The target is a DUF4440 domain-containing protein from Xanthomonadales.

Target sequence: MTTRAEILELERAFWQAMVDQQPTKAAALLPEKASMVSMYGVHHFSPAEYVAMAEQGTARVTGFSFSDEEVFFPIDDVAILTYKVRQNFEVDGKPQEMICFDSTTWAKRDGKWLAAAHTETPAQQGKPA

Starting binder sequence: RTLFEIAHERIMKLKKAGKKLSYDDMYQITKDVVEEETVEEGLSEEEIEETTEELMPLAIKGYFSLY

The predicted pose of the binder on its target:
Amino acid sequence: MTTRAEILELERAFWQAMVDQQPTKAAALLPEKASMVSMYGVHHFSPAEYVAMAEQGTARVTGFSFSDEEVFFPIDDVAILTYKVRQNFEVDGKPQEMICFDSTTWAKRDGKWLAAAHTETPAQQGKPA
Amino acid sequence: RTLFEIAHERIMKLKKAGKKLSYDDMYQITKDVVEEETVEEGLSEEEIEETTEELMPLAIKGYFSLY
């Protein structure tokens, strides 16, 4: 039986792999087709595509802190995690901070939990043009 | 569109064309957008710079910083 704590450990492992600049470790937690939905659009990718994108990216995650975490299991092999994250990142050596509302849908396949879908929304709204 | 969306589009267009952009390059692009889009608000230089600084995380993070 998978618990809330185990799902949170998986989520933290993904984020820690980003902090550690080990995109292959993060990709090991992805199914063959994963998705990301954010204010920047809708994207689908494989683990190999994730690694390629991470290696070409100019933003580097340097830290993260979760709060308001909730986990529920709509069915036994699906876990939905929602949380608020304070994330720190660097672009061109300049530290940045962003607070977001995130969700991850974890799905169990062949005894292994995989991060099938992730969403991220900034907690603060941008100004309209 | 929001200010950060306009700035992000400009930054990504240049990156897609192969340009290497420093933080200062992206700051100036974002500041130009703030100036162009808020002309009627009559913002001071300080207010323009404060607005630009607030927008920078959104404008420069890009779409796969998590994945």
């Amino acid at each position: 039986m998978t618990t809330r704590a185990e799902i949170l450990e998986l989520e933290r492992a993904f984020w820690q792999a980003m902090v550690d600049q080990q995109p292959t470790k993060a990709a090991a937690l992805l199914p063959e087709k994963a998705s990301m939905v954010s204010m920047y659009g809708v994207h689908h990718f494989s683990p190999a595509e994730y690694v390629a994108m991470a290696e070409q990216g100019t933003a580097r995650v340097t830290g993260f802190s979760f709060s308001d975490e909730e986990v529920f299991f709509p069915i036994d092999d699906v876990a939905i995690l929602t949380y608020k994250v304070r994330q720190n990142f660097e672009v061109d050596g300049k530290p940045q901070e962003m607070i977001c509302f995130d969700s991850t849908t974890w799905a169990k396949r062949d005894g292994k939990w995989l991060a099938a879908a992730h969403t991220e929304t900034p907690a603060q709204q941008g100004k309209p043009a | 569109r929001t200010l950060f969306e306009i700035a992000h589009e400009r930054i990504m267009k240049l990156k897609k064309a192969g340009k290497k952009l420093s933080y200062d390059d992206m700051y100036q692009i974002t500041k130009d957008v703030v100036e162009e889009e808020t002309v009627e608000e009559g913002l001071s230089e300080e207010e323009i710079e404060e607005t630009t600084e607030e927008l920078m995380p959104l404008a420069i993070k890009g779409y796969f910083s998590l994945y």

All structures and binding outcomes here are computed predictions, and none has been measured in an experiment.

## Positions 24 and 65

What does D24Y/S65A do to the starting binder?

The variant is a better predicted binder and becomes the parent. In the binder's second helix, D24 has no lasting contact, whereas Y24 lies against target K94 and hydrogen-bonds to it. Near the C-terminus, S65 only grazes the target and A65 makes no steady contact. Elsewhere, binder F4 reaches target Y40 and binder E54 forms a salt bridge with target K127. A tyrosine ring suits lysine's long aliphatic stem, but neither substitution is tested alone, so the credit cannot be assigned.

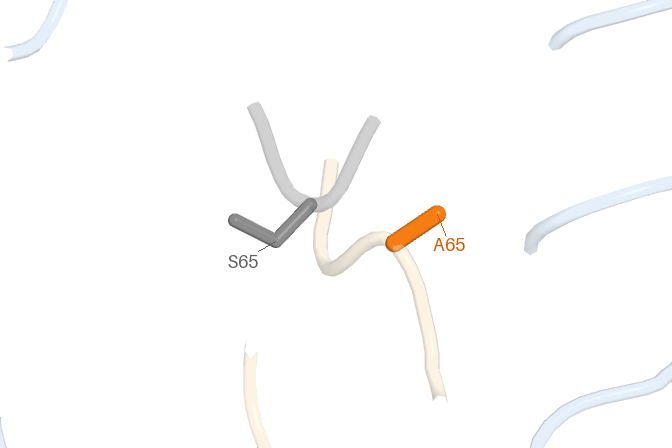
S65A with the old binder laid onto the new pose and no target residue near enough to draw; close-ups show old side chains in gray, new ones in orange and target residues in blue. Only one of the repeated predictions is pictured each time, with dashes for its possible hydrogen bonds; only those that persist from model to model count as bonds in the text.

## Position 22

How does S22N, just before the binder's second helix, fare?

It brings a predicted gain and is carried forward. Serine and asparagine both merely brush target D92, and binder Y24 loses its hydrogen bond to target K94, so the contacts do not explain the improvement.

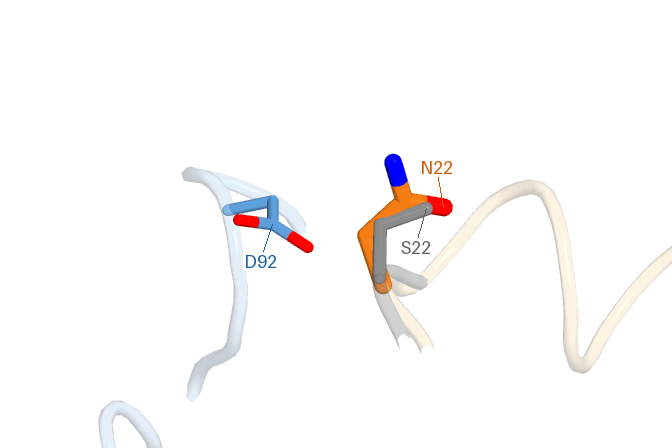
S22N beside target D92.

## Positions 58, 66 and 67

What follows from L58F/L66M/Y67T, in the binder's third helix and tail?

A large predicted loss follows, and the parent stays. Like leucine, F58 rests on target M98 and P122 and makes a backbone hydrogen bond to target Y40, and it also reaches target M39. Residue 66 moves from target A59 and F89 to target M36 and E120. T67 keeps the tyrosine's contact with target M36 and adds a backbone hydrogen bond to target Y50. New contacts evidently need not mean a better fit.

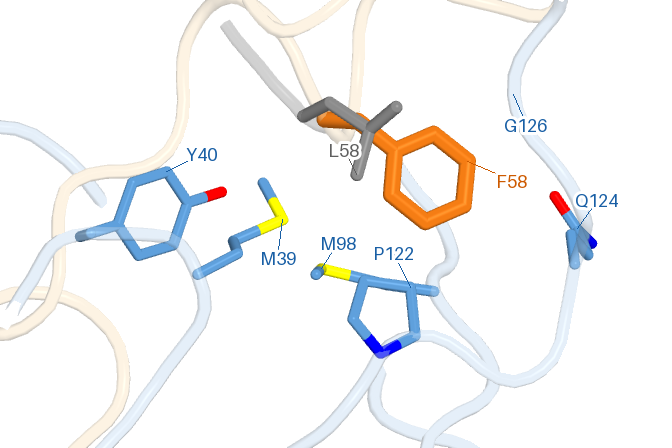
L58F among target M39, Y40, M98, P122, Q124 and G126.

## Position 58

What about L58F on its own?

This is a poorer predicted binder than the parent. The ring again keeps leucine's contacts and adds target M39, but binder T2 loses target G126, and binder T51 and E54 lose target K127. The bulkier, more rigid side chain may fit only by disturbing the hold on the target's C-terminal loop.

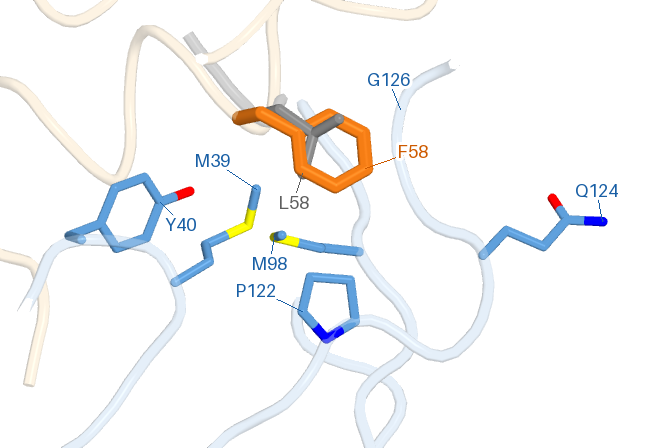
L58F alone, with target M39, Y40, M98, P122, Q124 and G126.

## Position 67

And Y67T on its own?

The result is a large predicted loss. The parent's terminal tyrosine lies against target M36, while the much shorter threonine finds no steady partner. Binder T51 also leaves target K127. In this parent, the ring probably helps seat the tail.

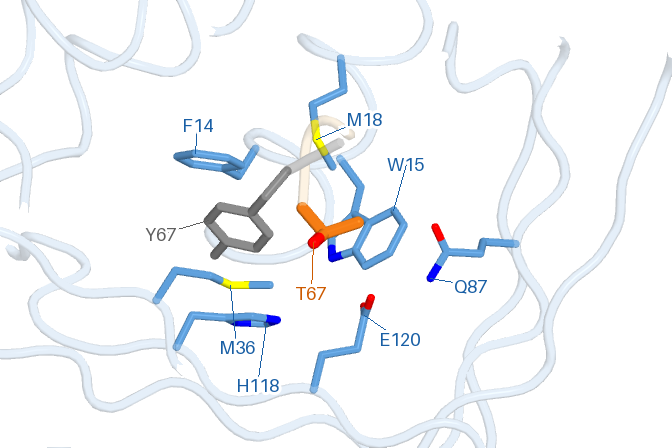
Y67T with target F14, W15, M18, M36, Q87, H118 and E120.

## Position 51

What is the effect of T51E in the binder's third helix?

Predicted binding is essentially unchanged, so the parent is retained. T51 already touches target K127, and glutamate adds a salt bridge to it, but binder E54 loses its own bridge to that lysine. One ion pair appears simply to replace another.

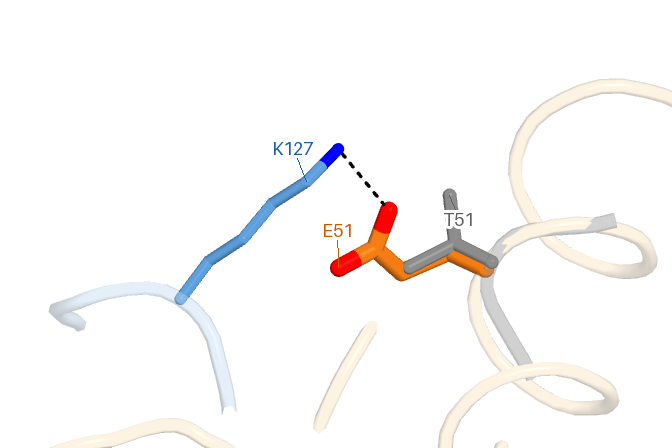
T51E beside target K127.

## Positions 58, 61 and 64

How does L58G/K61F/F64M, along one face of the third helix, compare?

It is a far poorer predicted binder, with no reliable placement on the target. In the parent, L58 covers target M98 and P122, and F64 meets target G57, A59 and V91. Binder K61 lays its stem against target Y40, F89 and M98, hydrogen-bonds to target Q87 and pairs with target E120. Phenylalanine cannot supply those polar bonds, and glycine removes packing and tends to destabilize helices. Any of the substitutions could contribute.

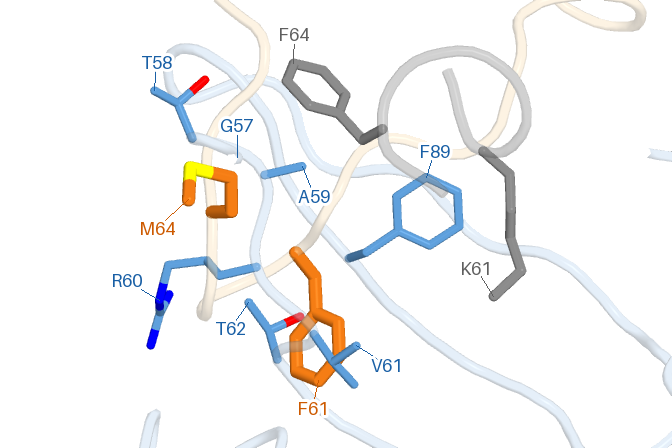
K61F and F64M laid onto the parent's pose, with target G57, T58, A59, R60, V61, T62 and F89.

## Positions 54, 58 and 67

What happens with E54D/L58F/Y67T?

Predicted binding falls sharply. The pose shifts, and the shorter D54 only skims target K127, without glutamate's salt bridge. F58 stays on target M98 and P122, T67 has no steady contact, and binder T2 leaves target G126 and K127. Since L58F and Y67T each bring a predicted loss alone, the cost of E54D is unclear.

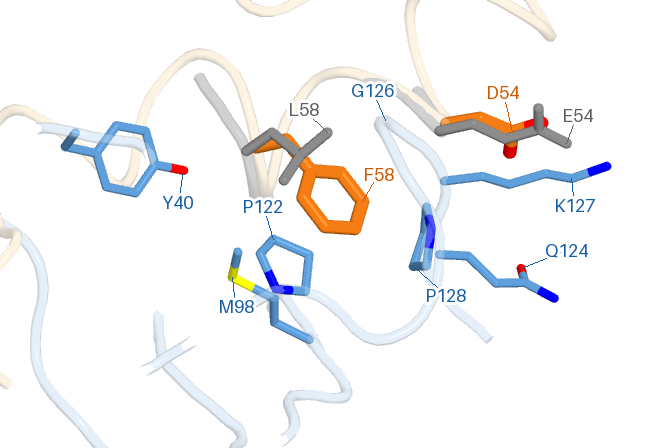
L58F and E54D with target Y40, M98, P122, Q124, G126, K127 and P128.

## Positions 4, 64 and 67

What comes of F4K/F64I/Y67L, which alters both ends of the binder?

This variant is a much poorer predicted binder and has no dependable pose. It removes the rings that the parent sets against target M39 and Y40 (from F4), target G57, A59 and V91 (from F64) and target M36 (from Y67). A charged lysine and smaller branched side chains probably cover these surfaces less well, though their effects cannot be separated.

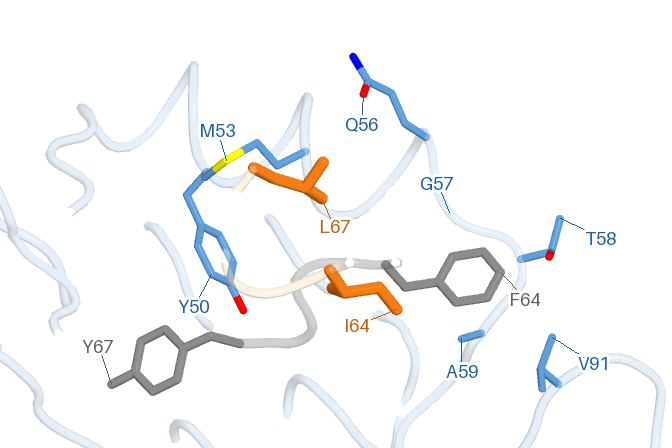
F64I and Y67L laid onto the parent's pose, with target Y50, M53, Q56, G57, T58, A59 and V91.

## Positions 55, 58 and 66

Does L55I/L58A/L66F help or hurt?

It gives a predicted loss. I55 gives up leucine's contact with target G126, and F66 trades target A59 and F89 for target Y50 and M53. A58 keeps the backbone hydrogen bond to target Y40 but is too short to reach target M98 and P122. Taken with L58F, this suggests that position 58 suits an intermediate size, although alanine is not tested alone.

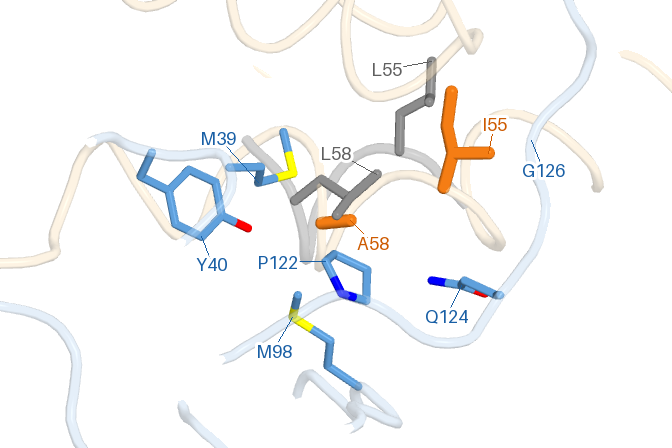
L58A and L55I with target M39, Y40, M98, P122, Q124 and G126.

## Positions 58 and 67

How does the pair L58F/Y67T behave?

The predicted loss is large. No trustworthy pose emerges, so nothing can be said about new contacts. The parent's leucine on target M98 and P122 and its tyrosine on target M36 are both gone, and neither substitution appears to compensate for the other.

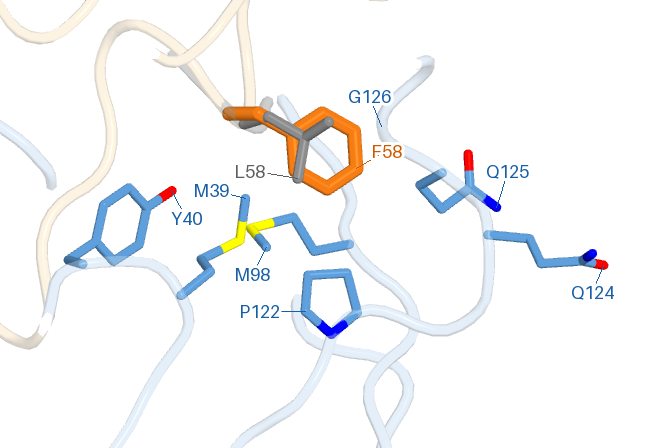
L58F in the L58F/Y67T variant, with target M39, Y40, M98, P122, Q124, Q125 and G126.

## Positions 19 and 58

Where does K19V/L58F stand against the parent?

It is a far poorer predicted binder. F58 keeps leucine's partners and extends to target Q124 and Q125, while binder L3 loses target A129 and binder Y67 loses target M36. Residue 19, in a binder loop, makes no steady contact as lysine or valine. The drop exceeds that of L58F alone, so valine may strain the binder's own loop, but the contacts cannot confirm this.

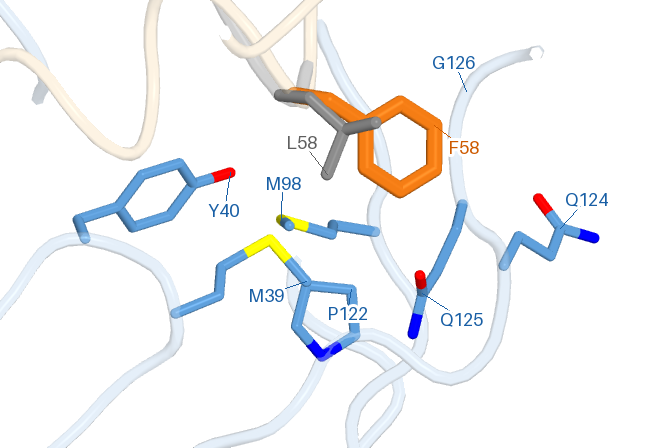
L58F in the K19V/L58F variant, with target M39, Y40, M98, P122, Q124, Q125 and G126.

## Positions 59, 66 and 67

What does A59I/L66M/Y67T do?

It produces a large predicted gain and becomes the new parent. The tail relocates: where L66 lay on target A59 and F89, the flexible M66 settles against target H43, F45 and M53 and makes a backbone hydrogen bond to that histidine. Binder A65 now meets target Y40, and T67 only grazes target H43. Residue 59, in the third helix, has no steady target contact before or after.

Y67T alone is a large predicted loss, as is L66M/Y67T alongside L58F, so context matters. With M66 anchoring the tail, the tyrosine may be dispensable, and I59 may help from within the binder. No variant isolates either A59I or L66M.

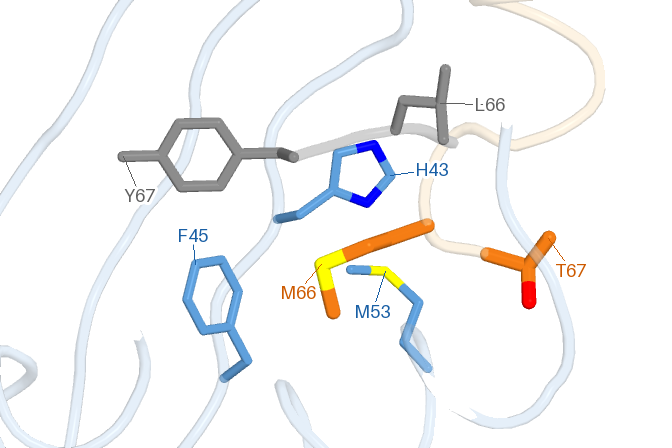
L66M and Y67T with the old binder laid onto the new pose, beside target H43, F45 and M53.

## Positions 55, 58 and 66 again

How does the new parent respond to L55W/L58N/M66W?

It suffers a large predicted loss. W55 reaches target Q125 and G126, where leucine only brushed target K127, and W66 adds target Y50 to methionine's partners. N58 gains another hydrogen bond to target Y40 but abandons target M98 and P122. Binder L3 also loses its backbone hydrogen bond to target K127. A polar residue at this nonpolar site is a plausible cause, as is crowding by the tryptophans.

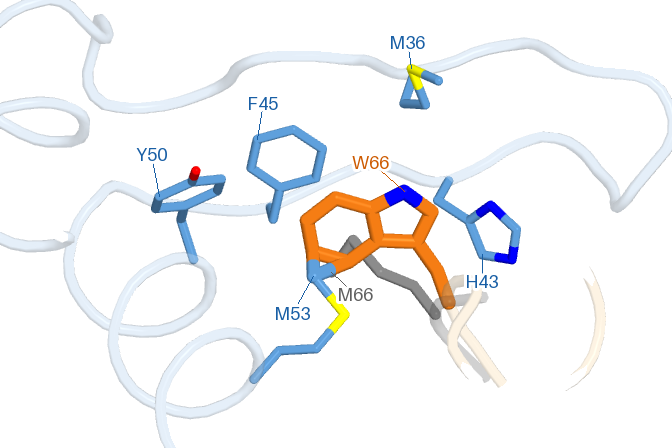
M66W with target M36, H43, F45, Y50 and M53.

## Positions 24 and 64

What is the outcome of Y24E/F64W?

The variant is a much poorer predicted binder. E24 makes no steady contact with target K94 despite its opposite charge, whereas tyrosine lay against it. W64 keeps target T58 and A59 but loses target G57. Binder M66 also loses target F45 and M53 and its hydrogen bond to target H43, suggesting that the larger ring may displace the tail.

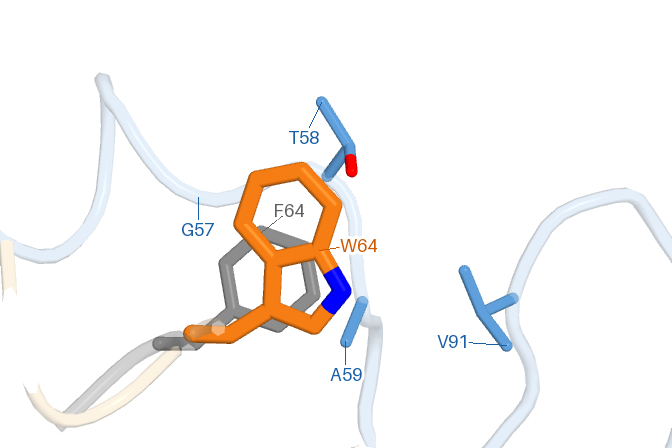
F64W with target G57, T58, A59 and V91.

## Positions 61, 64 and 65

How does K61Q/F64W/A65S fare?

This is a large predicted loss, and the binder cannot be placed with confidence. Neutral glutamine cannot reproduce lysine's salt bridge to target E120. Tryptophan again enlarges the ring beside target G57, T58 and A59, and serine puts a hydroxyl where alanine meets target Y40. Each is a possible liability.

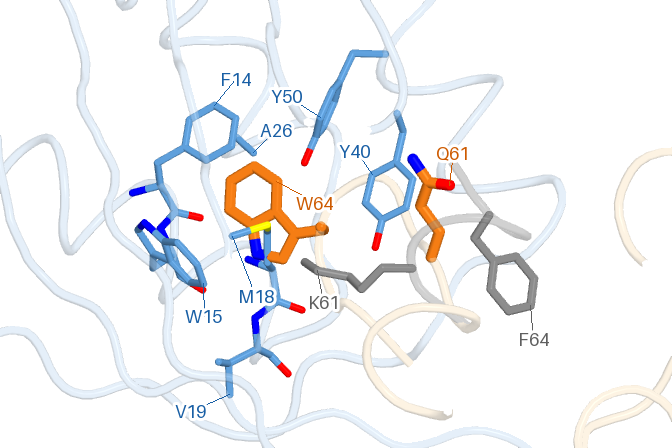
F64W and K61Q laid onto the parent's pose, with target F14, W15, M18, V19, A26, Y40 and Y50.

## Positions 54 and 62

What do the two third-helix serines of E54S/G62S do?

They make a far poorer predicted binder. S54 cannot form glutamate's salt bridge to target K127. S62 presses on target Y40, which glycine hardly touches, and binder L58 loses its backbone hydrogen bond to that tyrosine. Glycine may leave the room this bond needs, but the lost charge could matter too.

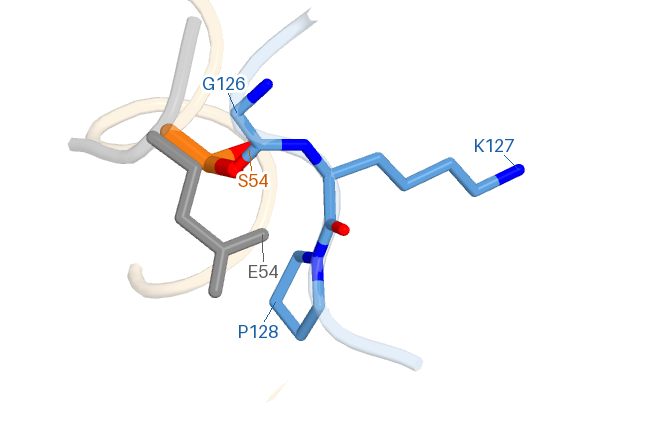
E54S with target G126, K127 and P128.

## Positions 24, 37 and 61

What results from Y24N/E37N/K61R?

A predicted loss results, and the parent stands. R61 retains lysine's contacts, including the bonds to target Q87 and E120. In the second helix, N24 loses tyrosine's packing on target K94, and N37 loses glutamate's faint contact with target A129. The missing ring or asparagine's low helix propensity may be responsible, though arginine is not cleared.

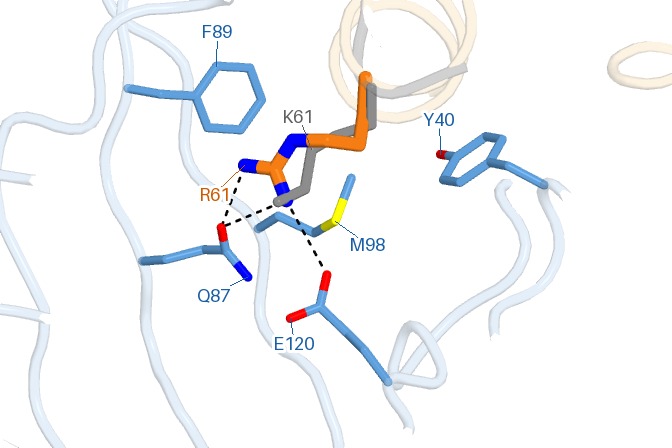
K61R with target Y40, Q87, F89, M98 and E120.

## What the predictions favor

The best design carries S22N/D24Y/A59I/S65A/L66M/Y67T. It is a far better predicted binder than the start, with a confidently modelled interface.

Final binder sequence: RTLFEIAHERIMKLKKAGKKLNYYDMYQITKDVVEEETVEEGLSEEEIEETTEELMPLIIKGYFAMT

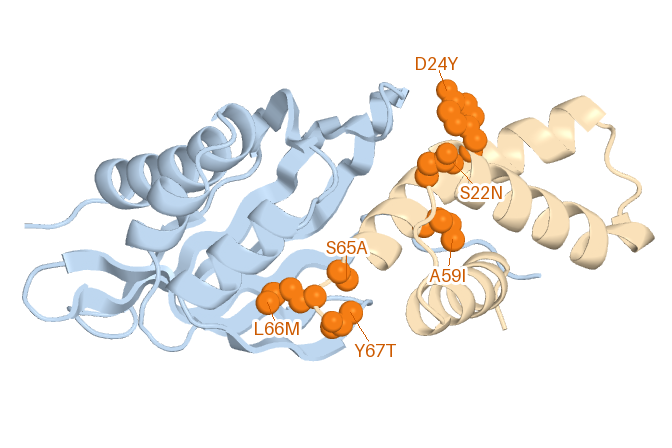
The final complex, with the target pale blue, the binder pale orange and side chains that differ from the start as orange spheres.

The predictions favor an interface built around the binder's third helix. Position 58 suits leucine, covering target M98 and P122 while its backbone bonds to target Y40. Position 61 appears to need a long, positive side chain that crosses target F89 and M98 to reach target Q87 and E120. Binder I60 supplies nonpolar packing on target F89, V91 and Q96, binder F64 lies along target G57 to A59, and binder E54 pairs with target K127.

Around this core, the favored design sets methionine at 66 against target H43, F45 and M53, tyrosines at 23 and 24 against target K94, and phenylalanine at 4 against target M39 and Y40. Binder T2 and L3 hold the target's C-terminal loop.

The clearest things to avoid are phenylalanine at 58 and shortening Y67 without another anchor for the tail, while an extra acid at 51 brings no predicted benefit. Evidence from combined substitutions also argues against a tiny or polar residue at 58, an uncharged one at 61, a shorter one at 54, tryptophan at 64, and replacing G62 or Y24.